# Shaping a nanobody against a Clostridium DUF2922 protein

A single phenylalanine is the only aromatic residue at this site on a DUF2922 domain-containing protein from Clostridium. Around it lie strands, helices and loops that mix aliphatic side chains with polar ones. The binder was a 124-residue nanobody, numbered here sequentially along its chain. Every structure below, and every gain, loss or tie, was computed rather than measured.

Target: MATTTTIVMSFKDPVEKTFKLSVRDVNPEINEDNINALMDNIVANNVIETEYGALASKEKAEVIVKEVTEVNLV

Starting nanobody: QVQLVESGGGLVQAGDSLRVSCAGSGFPFIFFSVGWFRQAPGKEREFVASIDPNGTANYADSVRGRFTISRDNAESMMYLQMNSLKPEDTAVYYCAAKLGLTYLSGARVRNGYWGQGTQVTVSS

Here is the predicted structure of the unmutated complex.
């Protein structure tokens, strides 16, 4: 059984369109404060530049936990 | 105000050990893959080791078994323990950090940082 954790983050660009981006394989012990700090860093440091400019504000964050179990085949 | 500051470089004899450190500030260290690259005079910068947010380490073949990378997320520190040093390990060692982002559009991305480097010299 294998698990992975992905953070899916939504931001608003300067024209109010939603821009999504993800970080895969995050440490499963991350918390809400860590995620807020990451999104603040992405906005403050212009990590993403869209055709309309840098991301303007954070909108939403989701944590996706994927669990994979191999099935024995005969 | 993102900073990666290396320390711990110096002059050692072949066969000695040395530990170099990298301090990160101004970014959420726990989400970044961090690692070491090195550049000897007249050569291209080459990968040495990396450690991902989950603690999985990767090494260049030339250092596997001799070097150990580790990270301390609470202190925003990364370390490279270099054992059984050889003269060919002589180089400037650079700390690097990269955020592994996935996105669907062709936006421009500034997701990586470099330190200024620390000199490691191994005499024979």
């Amino acid at each position: 059984m294998a698990t992975t954790t992905t953070i899916v983050m939504s931001f608003k660009d300067p024209v109010e369109k939603t821009f999504k981006l993800s970080v895969r394989d995050v440490n499963p012990e991350i918390n809400e404060d860590n995620i807020n700090a990451l999104m603040d860093n992405i906005v403050a440091n212009n990590v993403i530049e869209t055709e309309y400019g840098a991301l303007a504000s954070k909108e939403k964050a989701e944590v996706i936990v994927k669990e994979v179990t191999e099935v024995n085949l005969v | 105000q993102v900073q990666l500051v290396e320390s711990g470089g110096g002059l050692v004899q072949a066969g000695d050990s040395l530990r170099v450190s990298c301090a990160g500030s101004g970014f959420p260290f726990i989400f970044f893959s961090v690692g070491w690259f090195r550049q000897a005079p007249g050569k291209e910068r080459e990968f040495v080791a990396s450690i991902d947010p989950n603690g999985t380490a990767n090494y260049a073949d030339s250092v596997r078994g001799r070097f150990t990378i580790s990270r301390d997320n609470a202190e925003s520190m990364m370390y490279l323990q270099m054992n059984s040093l050889k003269p060919e390990d002589t180089a400037v060692y650079y700390c690097a950090a990269k955020l592994g982002l996935t996105y669907l559009s062709g936006a421009r991305v500034r997701n990586g940082y470099w330190g200024q480097g620390t000199q490691v010299t191994v005499s024979s």

At the start, the nanobody's CDR1 loop lay against the target's helices, and CDR2 hydrogen-bonded to the target's Asp25 and Asn27. CDR3 covered the target's Phe19, Leu21 and Val23 and paired backbones with Ser22, Val47 and Glu49. Substitutions always refer to the nanobody, and each mutant was built on the best design so far.

## Mutant 1

With Phe31→Gly + Tyr113→Phe, the complex was predicted to be far less stable, and no reliable binding arrangement emerged. In CDR1, Phe31 had nestled among the target's Val26, Ile30, Asn34, Ile35 and Leu38, while Tyr113 only grazed target Asn41. Emptying that mostly hydrophobic pocket was the likelier culprit, though the substitutions were not separated.

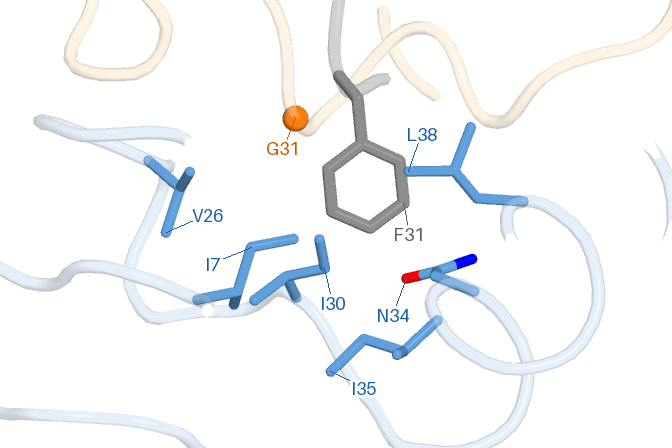
Phe31→Gly beside target Val26, Ile30, Ile35 and Leu38, with the old side chain gray, the new one orange and target residues blue. Here and below, any dashes link polar atoms that lie close in one sampled model; a bond that most other predictions lack is treated as absent in the text.

## Mutant 2

The Gly100→Tyr mutant looked like an improvement in the predictions and was kept. This CDR3 glycine had brushed the target's Ser22, Val23 and Arg24, yet tyrosine made no lasting contact. CDR1 shifted its contacts, gaining target Ala37 and Ile7 but losing a hydrogen bond to Asn41. Any benefit was probably indirect, perhaps from a less flexible CDR3.

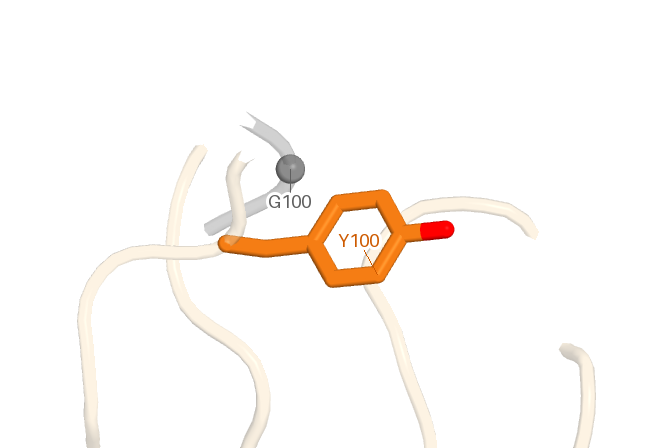
Gly100→Tyr, with no target residue near enough to draw.

## Mutant 3

Versus the best design so far, Thr102→Asn + Tyr103→Phe + Gly106→Ile + Tyr113→Gly was predicted to be a much weaker binder, with no dependable placement on the target. The first three positions had made only glancing contacts. Tyr113, however, had by now been hydrogen-bonding to target Asn41 and resting on Asn45, which glycine's missing side chain could not do. Blame could not be assigned to one substitution.

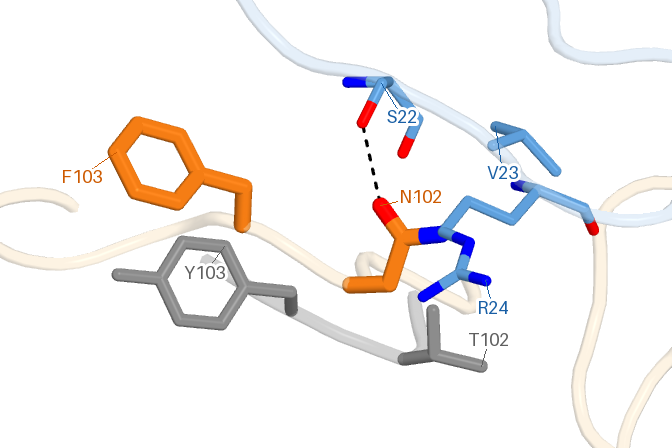
Thr102→Asn + Tyr103→Phe near target Ser22, Val23 and Arg24.

## Mutant 4

Once the binder acquired Leu99→Ile + Gly106→Phe, the modelled complex became far less stable. In CDR3, Ile99 kept leucine's contacts with target Ile42 and Val47 and added Leu38. Phe106, like glycine, merely skimmed target Phe19, Thr50 and Glu51. The contacts did not explain the drop, though either a β-branched residue or the loss of a glycine might have strained the loop.

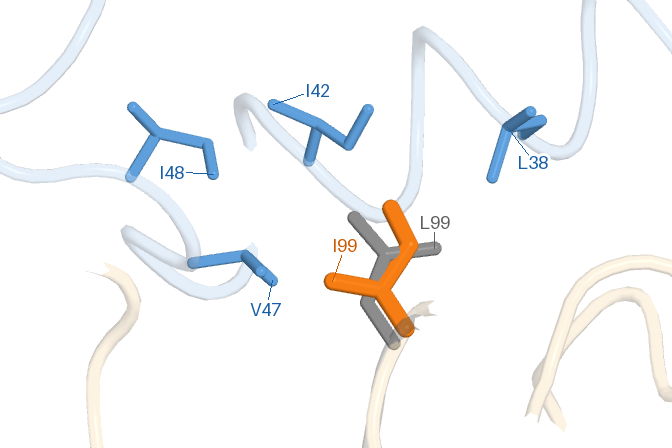
Leu99→Ile among target Leu38, Ile42, Val47 and Ile48.

## Mutant 5

The Pro28→Ala + Ala57→Pro + Tyr100→Pro + Thr102→Glu mutant looked like a step forward in the models, and all four substitutions were carried on. Ala28 gave up packing against target Ala37 but made a backbone hydrogen bond to Asn41, plausibly because alanine has the amide hydrogen that proline lacks. Pro57 in CDR2 stayed off the interface.

In CDR3, Pro100 and Glu102 paired backbones with the target's Arg24 and Ser22 respectively, and both leaned on Arg24. Their predecessors had hardly engaged this stretch, so better pairing may have contributed, although no substitution was tested alone.

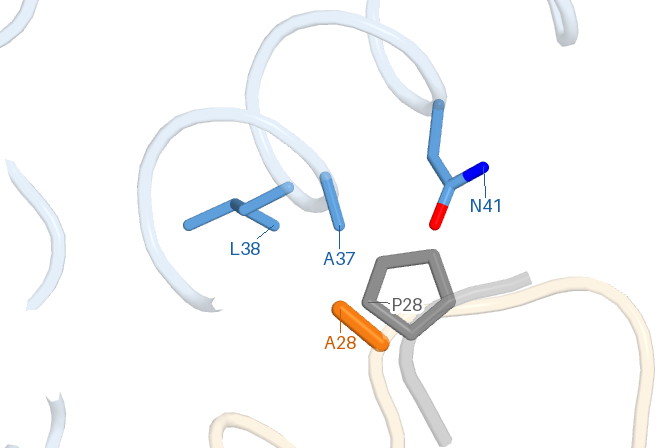
Pro28→Ala beside target Ala37, Leu38 and Asn41.

## Mutant 6

Against the best design so far, Phe31→Trp was predicted to bind far more weakly. Tryptophan kept phenylalanine's contacts and also reached target Ile7 and Val23. However, the binder's Ala28 lost its hold on target Leu38 and Asn41, and its Leu99 slipped off Leu38. The larger ring seemed to fill the pocket at its neighbors' expense.

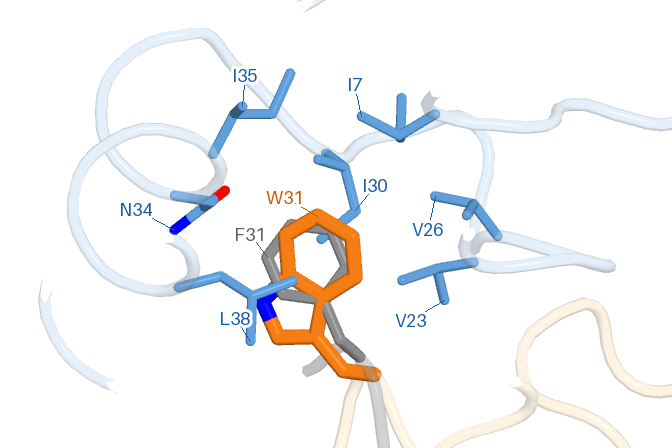
Phe31→Trp among target Ile7, Val23, Val26, Ile35 and Leu38.

## Mutant 7

With Glu102→Gln, the complex was expected to be less stable. Glutamine preserved the backbone bond to target Ser22 but no longer lay against Arg24. The two side chains are similar in size, so glutamate's negative charge probably made it the better neighbor for arginine.

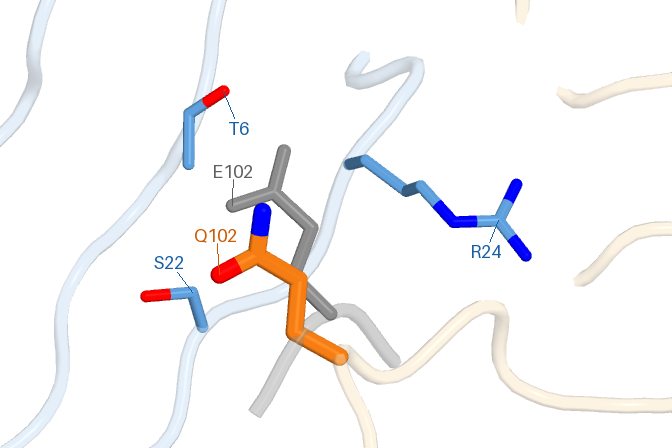
Glu102→Gln near target Thr6, Ser22 and Arg24.

## Mutant 8

The Glu102→Gly + Leu104→Val mutant looked like a computed improvement and became the best design so far. Gly102 lost the contact with target Arg24 but kept the backbone bond to Ser22, so the charge was evidently dispensable in this combination. Val104 lightly touched target Phe19, Leu21 and Ile48, where leucine had made no consistent contact. The binder's Leu99 also gained target Ile42, and its Ala107 gained Thr50. CDR3 may have settled more snugly, through either substitution or both.

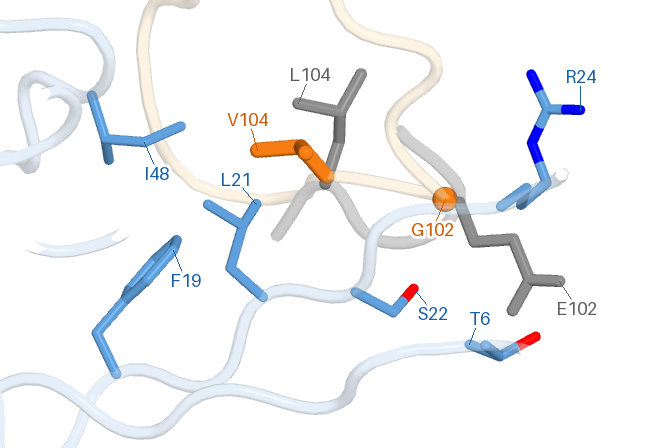
Glu102→Gly + Leu104→Val near target Phe19, Leu21, Ser22, Arg24 and Ile48.

## Mutant 9

Compared with the best design so far, Phe31→Met was a far weaker binder by prediction. Methionine reached target Val23 but let go of Asn34 and Ile35, and the binder's Ala28 and Pro100 lost their backbone bonds to target Asn41 and Arg24. A flexible chain apparently could not replace the flat, rigid ring, despite being hydrophobic.

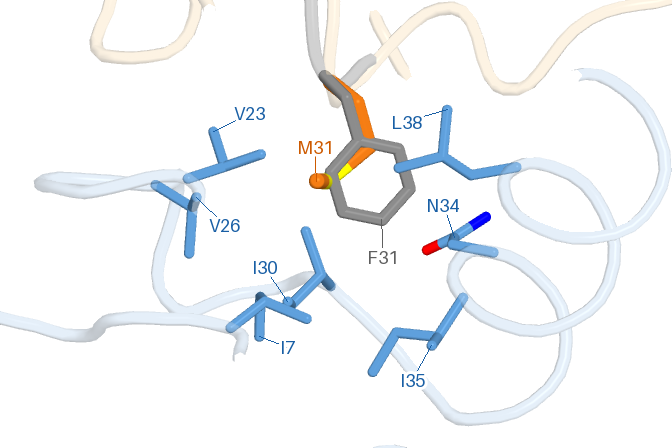
Phe31→Met among target Val23, Val26, Ile30, Ile35 and Leu38.

## Mutant 10

Given Val109→Phe + Arg110→Ile, the complex was computed to be much less stable. Phe109 added target Val47 to valine's contact with Ile48, but Ile110 lost arginine's backbone bond to Val47. New hydrogen bonds from the binder's Tyr103 to target Ser22 did not compensate. Either bulky hydrophobic newcomer could have disturbed the backbone pairing at this end of CDR3.

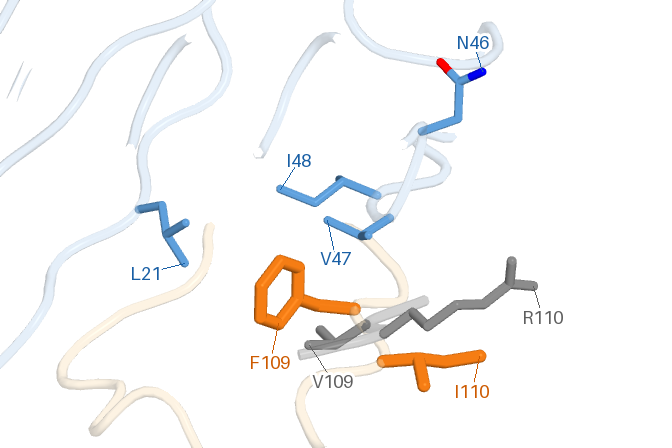
Val109→Phe + Arg110→Ile near target Leu21, Asn46, Val47 and Ile48.

## Mutant 11

Honestly, the Phe27→Met + Asn54→Met mutant looked like a wash in the predictions, and it was not kept. Position 27 only brushed target Asn41, before and after. In CDR2, Met54 traded asparagine's hydrogen bond to the backbone of target Asp25 for packing against that residue. That bond seemed replaceable, at least in this pair.

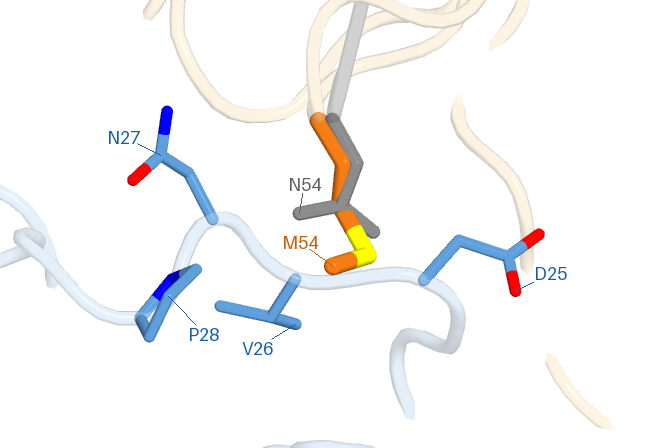
Asn54→Met beside target Asp25, Val26, Asn27 and Pro28.

## Mutant 12

Versus the best design so far, Arg108→Asn was predicted to bind much more weakly. The backbone bond from this CDR3 position to target Glu49 survived, so the contacts offered no explanation. Arginine's positive charge may have suited the acidic neighborhood, or asparagine may have been less comfortable in an extended backbone.

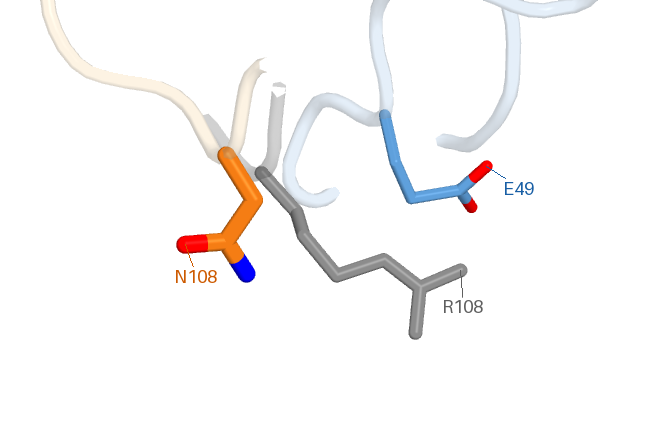
Arg108→Asn beside target Glu49.

## Mutant 13

With Leu99→Ile + Tyr113→Val, the modelled complex was far less stable. Ile99 held target Leu38 and Ile42 but lost Val23, while Val113 dropped tyrosine's light touch on Asn45 and Val47. The binder's backbone bonds to target Asn41 and Arg24 from Ala28 and Pro100 also disappeared. Isoleucine had again featured in a large loss, hinting that leucine's shape mattered, though it was never swapped alone.

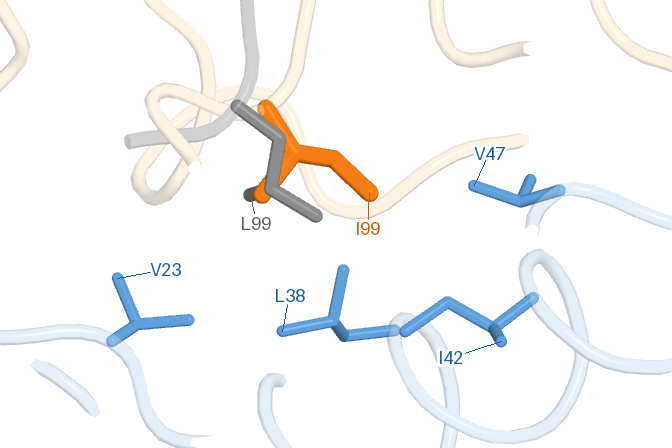
Leu99→Ile among target Val23, Leu38, Ile42 and Val47.

## Mutant 14

The Gly26→Phe + Leu99→Tyr + Arg108→Val + Tyr113→Ser mutant looked like a long step backward in the models. Tyr99 lost target Val23 but reached Asn41 and Val47 and hydrogen-bonded to Asn45. Phe26 only grazed target Asn41, Val108 kept the backbone bond to Glu49, and Ser113 lost contact. The binder's Ala28 and Pro100 again lost their backbone bonds. Replacing Arg108 had already been costly alone, so tyrosine was not necessarily responsible.

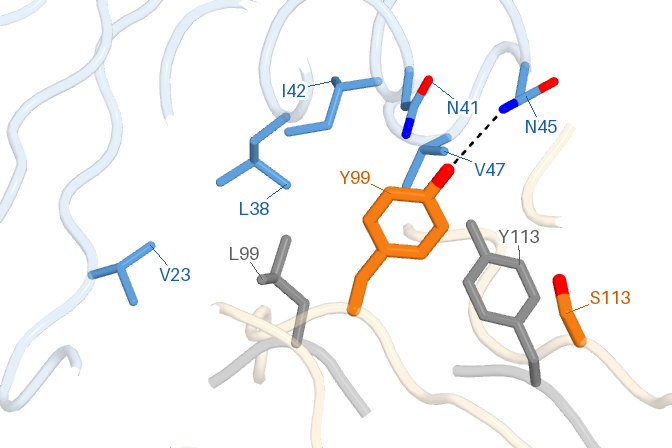
Leu99→Tyr + Tyr113→Ser near target Val23, Leu38, Asn41, Ile42 and Asn45.

## Mutant 15

Relative to the best design so far, Ala28→Leu + Pro53→Ile + Leu101→Glu + Tyr113→Lys was expected to bind far more weakly, and it yielded no trustworthy complex. Ala28 and Pro53 had made backbone bonds to target Asn41 and Asn27, and Leu101 had rested on target Leu21. Putting a charge against that hydrophobic residue was one plausible cause among several.

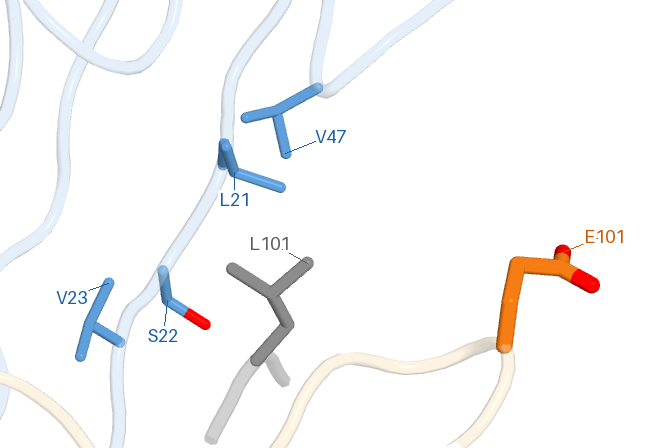
Leu101→Glu, laid onto the earlier design's pose, near target Leu21, Ser22, Val23 and Val47.

## Mutant 16

After Phe31→Trp + Asn54→Gly, the complex was predicted to be much less stable. Tryptophan again reached target Ile7 and Val23, this time also hydrogen-bonding to the backbone of Asn34, and again the binder's Ala28 lost its bond to target Asn41. Gly54 gave up the bond to target Asp25 with nothing in return. The result fit the earlier suggestion that tryptophan was too large.

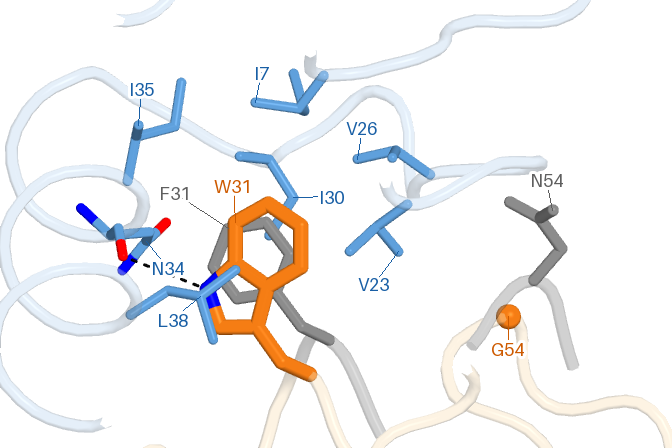
Phe31→Trp + Asn54→Gly, with target Ile7, Val23, Val26, Asn34 and Leu38.

## Mutant 17

The Leu101→Asn mutant looked like a major setback in the predictions, with no convincing arrangement on the target. Leucine had covered target Leu21 while its backbone bonded to Arg24. Asparagine is similar in size but polar, which suggested that this CDR3 position needed hydrophobic contact.

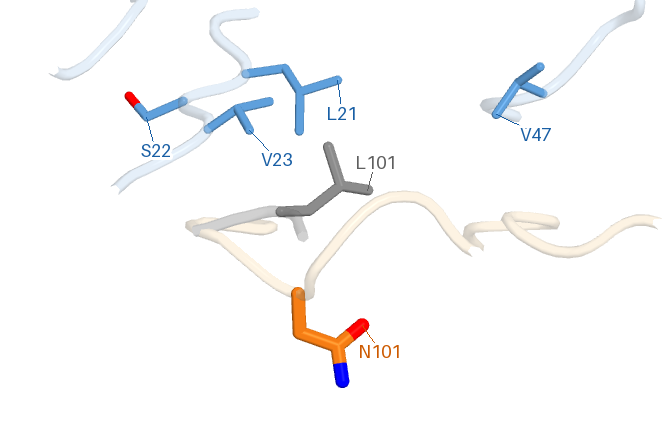
Leu101→Asn near target Leu21, Ser22, Val23 and Val47.

## What this target wants from a binder

The best design overall was mutant 8, which differed from the start by Pro28→Ala + Ala57→Pro + Gly100→Pro + Thr102→Gly + Leu104→Val. It was predicted to bind far better than the starting nanobody, with a confidently modelled interface.

Final nanobody: QVQLVESGGGLVQAGDSLRVSCAGSGFAFIFFSVGWFRQAPGKEREFVASIDPNGTPNYADSVRGRFTISRDNAESMMYLQMNSLKPEDTAVYYCAAKLPLGYVSGARVRNGYWGQGTQVTVSS

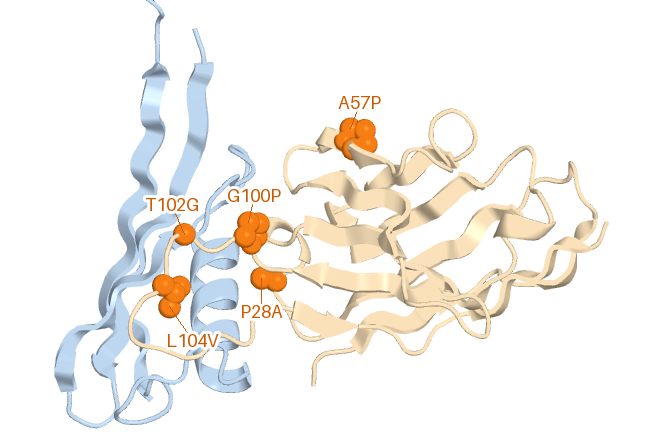
The final complex, with the target pale blue, the binder pale orange and side chains that differ from the start as orange spheres.

The predictions favored hydrophobic anchors of the right shape. The binder's Phe31 suited the pocket around target Val26, Ile30, Ile35 and Leu38 better than tryptophan or methionine. Its Leu101 covered target Leu21, and its Leu99 spanned target Val23, Leu38 and Ile42, although the case for Leu99 came only from combined substitutions.

They also favored backbone hydrogen bonds around those anchors: binder Ala28 to target Asn41, Pro100 to Arg24, Gly102 to Ser22, Arg108 to Glu49 and Arg110 to Val47. Small or compact residues served at binder positions 28, 100, 102 and 104, and arginine was preferred at 108.

The changes to avoid, by these predictions, were resizing Phe31, making position 101 polar and replacing Arg108. Added bulk that gained contacts while displacing backbone bonds repeatedly accompanied weaker predicted binding.